# Mutational analysis of a nanobody interface

The target was a bacterial 1-(5-phosphoribosyl)-5-[(5-phosphoribosylamino)methylideneamino] imidazole-4-carboxamide isomerase.

Target sequence: MLIIPAIDIIGGKVVRLEKGDFNKEKVYSDDPVQIARKWEEKGAKLLHIVDLDGAREGKMKNQDMIIKVIKNIKTPCEAGGGIRDKSDIEYFLNSGARRVVLGTRAFEDPRYLEELISEFREKIAVGVDFSGNKVVKKGWQETTGLSPMFIVQEMQKMGVKTIVVTDISVDGTLKGPKIGRLKQILNTVNISVIASGGISSLEDIKKLREIKNKNLEGVIIGKALYEGKIDLKEAIEIAEPRGSCSSFDSEQTQYHKGTGHARKNAETDV

Starting nanobody, numbered sequentially along the chain: QVQLQESGGGLVQAGGSLRLSCAASGNNSSFYHMGWYRQAPGKEREFVAAISYRGSTYYADSVKGRFTISRDNAKNTVYLQMNSLKPEDTAVYYCASIFTDYWGQGTQVTVSS

Backbone model:
């Protein structure tokens, strides 16, 4: 299970919102590249970067900063916020993004979404945001009345390979994820799922790992990393499968003898 | 632009049936996730039923088993068949394109006891 640090951008700055509320913005850095390098140094295998201005306004606003991040680190990135059409997707993919994440606007024209999925396949993920049992729209301002299970089944039928599911009721709150709903979503589809919202502790990560569903690709962590509630290196070590090429004594998977030397675990491999 | 026009509302006795229609114009893909919503006097608008672009259906618990949503893509029309109507089904019923936020003007349904 991947641990995926989030980088949310407003006006070129790294921020977090509480429950998507732009009136509850907290700025953590003026330098998104420096933050991305920090997460890379801590062992991240994928970064999740969101243009929050773009998401609010319905068109890209921070694309130059996101590209600067992508080009200044080796860790793969996925990018979202304000991405609407093929040219936007190509802009990010041609600039080195591993994947583009489409928001709720992807539901506006399902024929066009099917065309994009056919062309870009695994390079597109679709975001599904929900509160309780209801999918939300318009930057989390309105409920649709639709269940997340209904929508993720429709995405699978359209050929979506990866969904990003966000529980907005706990997003940015540090109150822990709602595991029961995530299990329902994971049992409803047979496609890759990335979970987001409410992760606050290493204990939450252990609970998510214990779901033991092959379709749970990873979890996005935001505020808990920036507030120091979770150390990213420890989170990665907990979430990753054991038994890469090494072995042996003791603690931290390093083994030492008086002479010969055994080596220990890698970070995660994907 | 999409324009939505509802029809088929009226007065009916409890236990009766009505069929609502929603004609869409100017949009051949008009049936994204199309839905019916209702608003009773003094209450907030609530979800009733949805039909996806591919024809999958979803219902509010209060109407499941009594109401059926369907679509006719050749006519750009969505229907709501309402059976076993109850006085609490009395409301203005709205057709909507759920994610593109186009709404009809509404049609009154009144269920008398």
């Amino acid at each position: 299970m991947l641990i995926i640090p989030a980088i949310d951008i407003i006006g070129g700055k790294v921020v977090r919102l509480e429950k998507g509320d732009f009136n509850k913005e907290k700025v953590y850095s003026d330098d998104p590249v420096q933050i991305a390098r920090k997460w890379e140094e801590k062992g991240a295998k994928l970064l999740h970067i969101v243009d929050l201005d773009g998401a609010r306004e319905g068109k890209m606003k921070n694309q130059d900063m996101i590209i600067k991040v992508i080009k200044n680190i080796k860790t793969p990135c996925e990018a979202g916020g304000g991405i609407r059409d093929k040219s936007d997707i190509e802009y990010f993919l041609n600039s080195g993004a591993r994947r583009v994440v489409l928001g709720t606007r992807a539901f506006e024209d399902p024929r066009y979404l099917e065309e994009l999925i056919s062309e870009f396949r695994e390079k597109i993920a679709v975001g599904v945001d929900f509160s309780g049992n209801k999918v939300v729209k318009k930057g989390w301002q309105e409920t649709t009345g639709l269940s997340p299970m209904f929508i993720v089944q429709e995405m699978q039928k359209m050929g979506v390979k990866t969904i990003v599911v966000t529980d907005i009721s706990v997003d940015g709150t540090l109150k822990g994820p709602k595991i029961g709903r995530l299990k329902q979503i994971l049992n409803t589809v047979n496609i890759s799922v990335i979970a987001s919202g409410g992760i606050s502790s290493l204990e939450d990560i252990k609970k998510l790992r214990e779901i033991k569903n092959k379709n749970l690709e990873g979890v996005i962590i935001g505020k808990a990393l920036y507030e120091g509630k979770i150390d990213l290196k420890e989170a990665i070590e907990i979430a990753e499968p054991r038994g890469s090429c090494s072995s042996f004594d003791s603690e931290q998977t390093q083994y030492h003898k008086g002479t010969g030397h055994a080596r220990k675990n890698a970070e995660t491999d994907v | 632009q999409v324009q939505l026009q509802e029809s088929g509302g009226g007065l009916v006795q409890a236990g009766g049936s009505l069929r609502l229609s929603c004609a869409a114009s100017g949009n051949n893909s008009s049936f994204y996730h199309m839905g019916w919503y209702r608003q009773a006097p003094g209450k907030e608008r609530e979800f009733v039923a949805a039909i996806s672009y591919r024809g999958s259906t979803y219902y509010a618990d209060s109407v499941k088993g009594r109401f059926t949503i369907s679509r006719d893509n050749a006519k750009n029309t969505v229907y709501l068949q309402m059976n076993s109507l109850k006085p609490e089904d009395t409301a203005v019923y709205y057709c909507a394109s759920i994610f593109t936020d186009y709404w009809g003007q509404g049609t009154q349904v009144t269920v008398s006891s």

All structures and binding effects were calculated, and only experiments could confirm them.

1. Tyr32Ile with Phe99Trp was predicted to weaken binding relative to the starting nanobody, which remained the template. In CDR1, Ile32 gave up the tyrosine's packing against target Asp109 and Pro110. In CDR3, Trp99 reached target Thr104, Glu108, Val135 and Lys137 but left Leu146 and Ile151, perhaps a poor exchange for those hydrophobic partners.

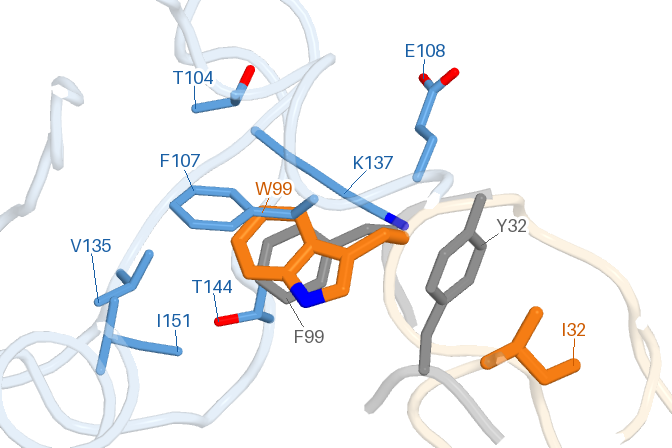
Phe99Trp and Tyr32Ile, with old side chains gray, new ones orange and target residues, including Phe107, Lys137 and Ile151, blue. These views use one predicted model apiece and draw its polar contacts as dashes; the text follows the consensus of the predictions, so the two can differ.

2. The mutant carrying Tyr32Phe, Arg54Ile, Tyr58His and Phe99Tyr had a lower predicted affinity. Phe32 found broader hydrophobic contact, but in CDR2, Ile54 could not keep the salt bridge to target Glu114, and His58 lost target Ser147. Nanobody Ser56 also lost its hydrogen bonds, so polar losses may have outweighed the added packing.

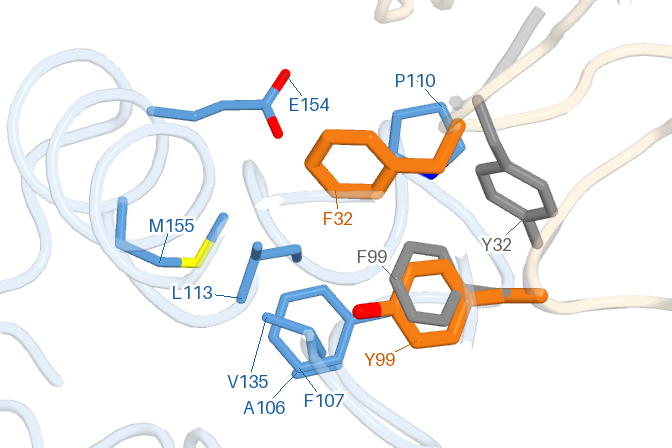
Tyr32Phe and Phe99Tyr with target Phe107, Pro110 and Glu154.

3. Ser29Ile, Tyr32Leu, Tyr58His and Thr100Val were together predicted to impair binding. Leu32 only grazed target Pro110, and His58 again lost target Ser147. Ile29 made no lasting contact and Val100 simply kept target Glu108, which pointed to removal of the tyrosines as the likelier cause.

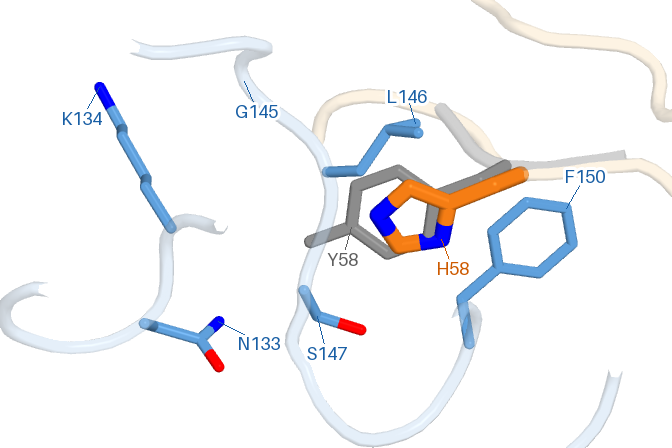
Tyr58His with target Leu146, Ser147 and Phe150.

4. Ser30Asp, His33Phe, Tyr53Arg and Phe99Tyr were predicted to strengthen binding, and this mutant became the template. Where histidine had hardly met the target, Phe33 lay against Phe107, Phe150, Ile151 and Glu154, a largely hydrophobic patch suited to a phenyl ring. Asp30 formed a salt bridge with target Arg111, although Arg53 brought a like charge near it. Tyr99 traded target Leu146 for Thr104. No single mutation could be credited.

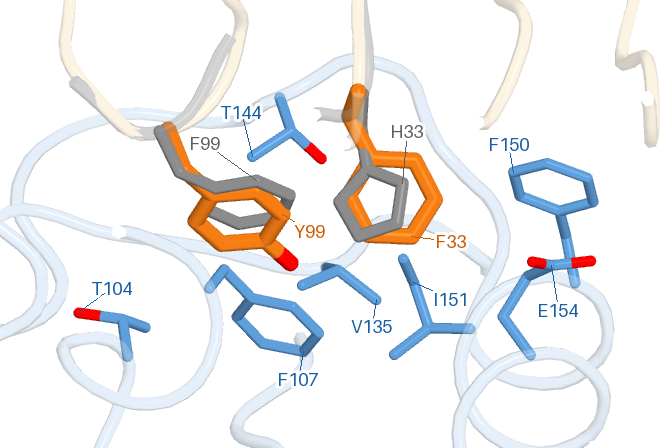
Phe99Tyr and His33Phe with target Phe107, Phe150 and Ile151.

5. Combining Ser52Pro, Arg53Phe, Arg54Gln and Ile98Glu was predicted to be strongly deleterious. The mutant could not be placed reliably on the target, so its contacts were unknown. Plausibly, proline removed the hydrogen bond to target Glu154, glutamine removed the salt bridge to Glu114, and glutamate put a charge beside hydrophobic Leu146.

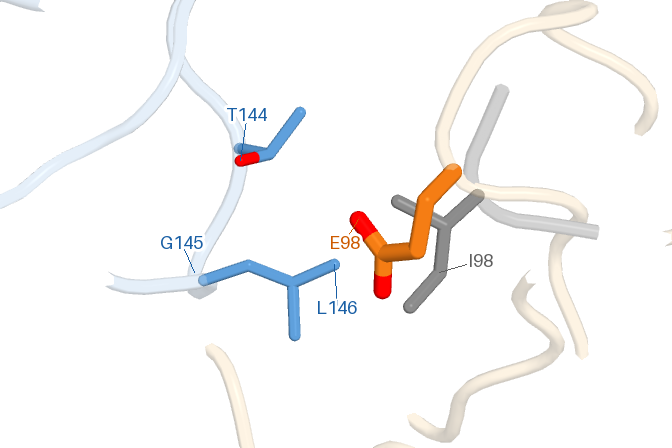
Ile98Glu with target Thr144, Gly145 and Leu146.

6. With Ser29Asp, Ser56Gly and Tyr58Asp, predicted affinity increased, and all were carried forward. Asp58 kept contact with target Phe150 and hydrogen-bonded to the backbone and side chain of Ser147, where tyrosine had only packed. Asp29 paired with target Arg111. These gains apparently outweighed losses that included the hydrogen bonds from Ser56 to target Glu154 and Lys157.

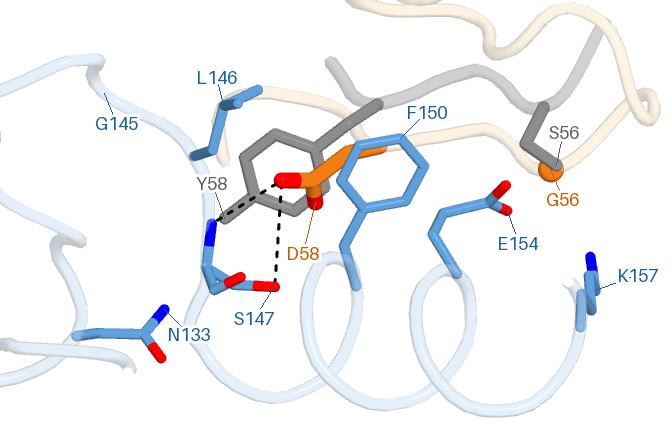
Tyr58Asp and Ser56Gly with target Ser147, Phe150 and Glu154.

7. Tyr32Gly, Phe33Leu and Asp58Thr were predicted to weaken binding greatly. Gly32 lost target Glu154 and Met158, Leu33 no longer reached target Phe107, Ile151 or Glu154, and Thr58 made no hydrogen bond to target Ser147. The nanobody also shifted, suggesting that these side chains had helped to position it.

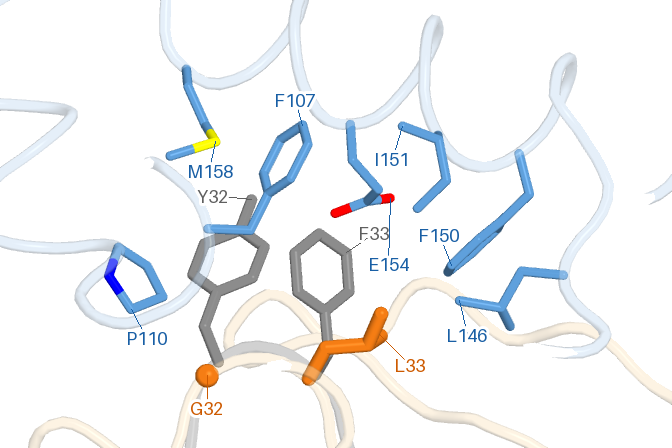
Phe33Leu and Tyr32Gly with target Phe107, Pro110 and Phe150.

8. Asn28Leu with Thr100Asn was predicted to be beneficial, giving a new template. Thr100 had rested against target Glu108, whereas the Asn100 amide hydrogen-bonded to its backbone. Nanobody Tyr32 added packing against target Phe107 and Glu154, and Asp30 replaced Asp29 as the partner of target Arg111. Leu28 made no persistent contact, though an indirect contribution remained possible.

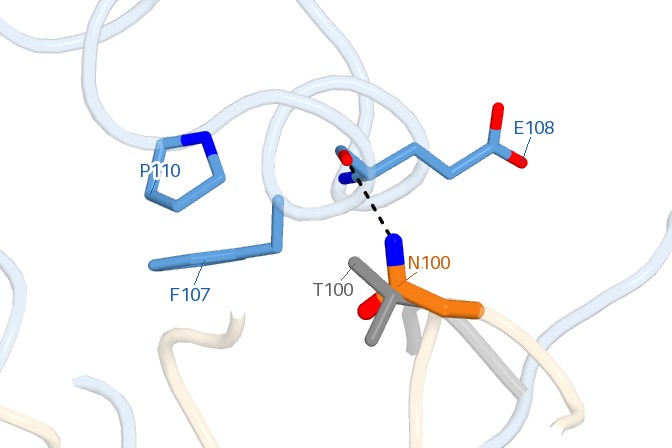
Thr100Asn with target Phe107, Glu108 and Pro110.

9. For Asn27Leu, Ser52Gln and Arg54Lys, predicted affinity decreased sharply. Gln52 lacked serine's hydrogen bond to target Glu154, and nanobody Tyr32 lost the same partner, perhaps because the longer glutamine crowded the site. Lys54 made no salt bridge to target Glu114, and Leu27 found no stable partner.

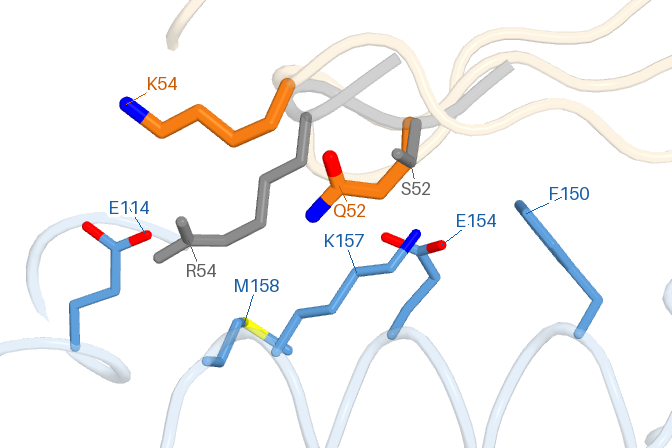
Arg54Lys and Ser52Gln with target Glu114, Glu154 and Lys157.

10. Phe33Ala, Ser52Arg, Thr57Ile and Asp58Arg were predicted to impair binding severely. No dependable model of the complex emerged. Judging from the template, alanine would vacate the hydrophobic patch, and bulky arginines would replace the short hydrogen-bonding partners of target Glu154 and Ser147.

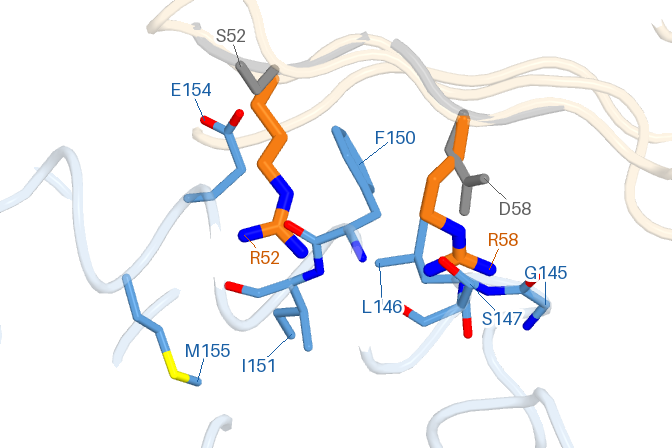
Asp58Arg and Ser52Arg, superimposed on the template's pose, with target Ser147, Phe150 and Glu154.

11. Tyr32Met, Asp58Thr, Ile98Leu and Tyr99Arg brought a large decrease in predicted affinity. Met32, Thr58 and Leu98 lost hydrogen bonding to target Glu154, Ser147 and Lys137, respectively. Arg99 kept target Phe107 but otherwise moved to Glu108 and Trp140. The damage was too widespread to assign to one position.

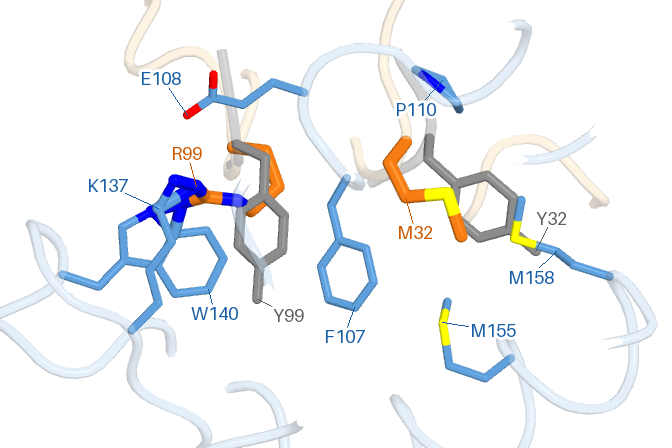
Tyr99Arg and Tyr32Met with target Phe107, Trp140 and Met158.

12. Asp29Asn with Tyr32Lys was predicted to be highly deleterious. Lys32 formed a salt bridge with target Glu154 but lost Phe107, and nanobody Phe33 and Tyr99 also shed some packing. Position 29 was marginal to the interface before and after, suggesting that a charge pair could not replace the tyrosine ring.

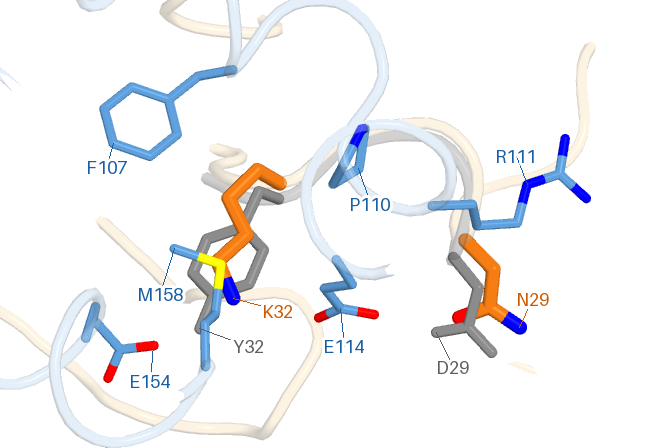
Tyr32Lys and Asp29Asn with target Phe107, Arg111 and Glu154.

13. Asp29Ser, Asp30Ser, Gly55Leu and Tyr99Phe were predicted to weaken binding. Phe99 retained the tyrosine's contacts and added target Leu146, while Leu55 did not engage the target. The likelier costs were the lost salt bridge from Asp30 to target Arg111 and a lost hydrogen bond from Asp58 to target Ser147.

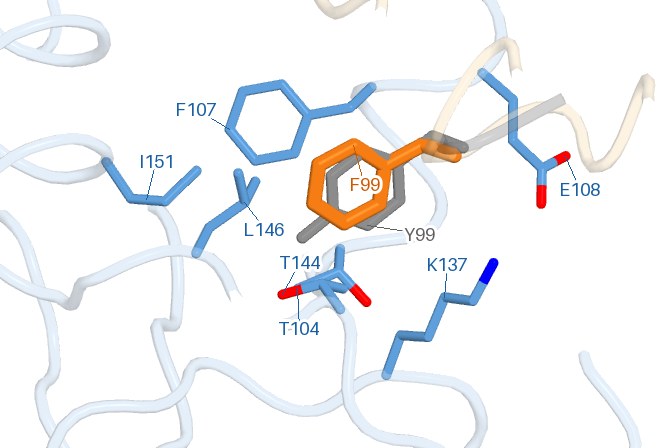
Tyr99Phe with target Phe107, Leu146 and Ile151.

14. The mutant with Phe31Leu, Arg53Lys, Tyr99Pro and Asp101Ser showed a steep fall in predicted affinity. Pro99 abandoned the tyrosine's site around target Phe107 and Ile151, touching only Trp140. Ser101 lost the salt bridges to target Lys137 and Lys138, and Lys53 that to target Glu114. Phe31 had been peripheral, so disruption of CDR3 probably mattered more.

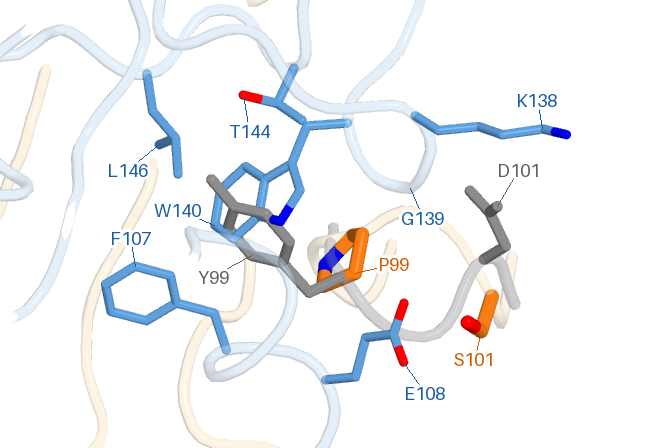
Tyr99Pro and Asp101Ser with target Phe107, Lys138 and Trp140.

15. Arg53Val with Tyr99Phe was predicted to be roughly neutral, and the template was retained. Val53 kept target Pro110 while losing both attraction to Glu114 and repulsion from Arg111, effects that may have cancelled. Phe99 preserved aromatic packing against target Phe107. Nanobody Asp58 again lost its bond to the target Ser147 side chain, suggesting that this loss could be tolerated.

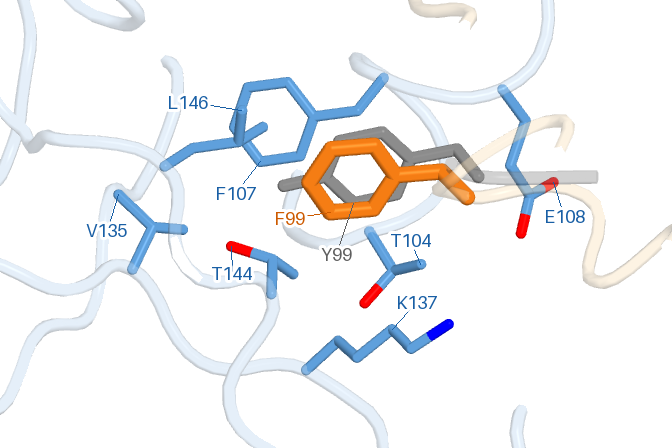
Tyr99Phe with target Phe107, Glu108 and Leu146.

16. Phe31Glu, Phe33Leu and Arg54Lys were predicted to impair binding. Of the target patch covered by Phe33, leucine retained only Phe150. Lys54 kept the salt bridge to target Glu114 this time, and Glu31 had no consistent partner, leaving the missing ring at position 33 as the most plausible explanation.

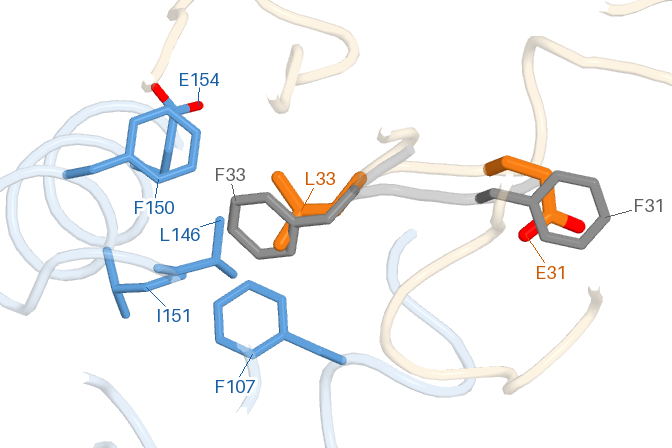
Phe33Leu and Phe31Glu with target Phe107, Phe150 and Ile151.

17. Arg53Asn, Gly56Ser, Tyr99Phe and Asn100Gly were predicted to weaken binding greatly. Asn53 disengaged from the target, and Gly100 lost the hydrogen bond to the backbone of target Glu108, possibly loosening CDR3 as well. Since Phe99 stayed well packed and Ser56 regained hydrogen bonds to target Glu154 and Lys157, the contacts only partly explained so large an effect.

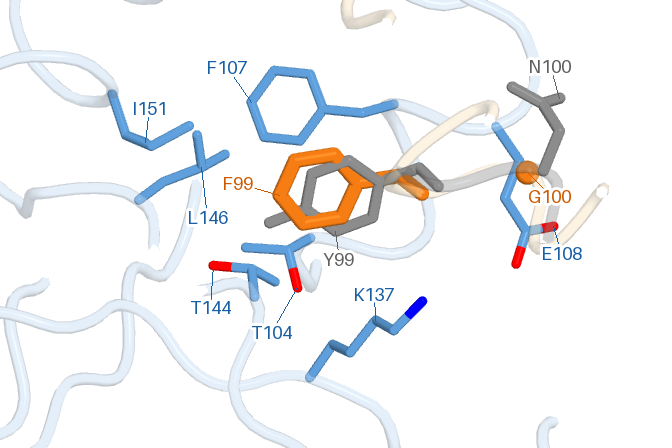
Tyr99Phe and Asn100Gly with target Phe107, Glu108 and Lys137.

The best design was mutant 8, with far stronger predicted binding than the starting nanobody. It carried Asn28Leu, Ser29Asp, Ser30Asp, His33Phe, Tyr53Arg, Ser56Gly, Tyr58Asp, Phe99Tyr and Thr100Asn.

Final sequence: QVQLQESGGGLVQAGGSLRLSCAASGNLDDFYFMGWYRQAPGKEREFVAAISRRGGTDYADSVKGRFTISRDNAKNTVYLQMNSLKPEDTAVYYCASIYNDYWGQGTQVTVSS

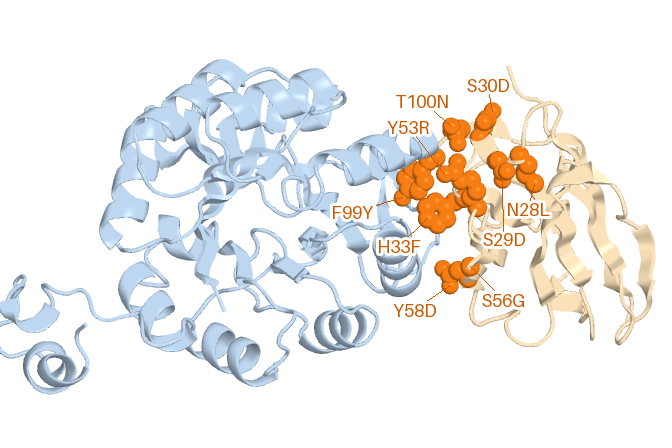
The final complex, with the target pale blue, the nanobody pale orange and mutated side chains as orange spheres.

Overall, the predictions favored aromatic side chains at nanobody positions 32, 33 and 99, gathered around target Phe107. Tyr32 combined packing with a hydrogen bond to target Glu154, Phe33 covered target Leu146, Phe150 and Ile151, and position 99 appeared to accept tyrosine or phenylalanine. Nanobody Ile98 and framework Tyr37 and Phe47 held the target loop from Thr144 to Leu146.

Around this core, the models favored short hydrogen-bonding side chains: Ser52 for target Glu154, Asp58 for target Ser147, and Asn100 for the backbone of target Glu108. Complementary charges completed the interface, with Asp30 facing target Arg111, Arg54 facing target Glu114, and Asp101 facing target Lys137 and Lys138.

Because mutations were always combined, these individual preferences remained inferences. The predictions argued against non-aromatic residues at nanobody positions 32, 33 and 99, against long side chains or proline at 52, and against removing the charges at 30, 54, 58 and 101.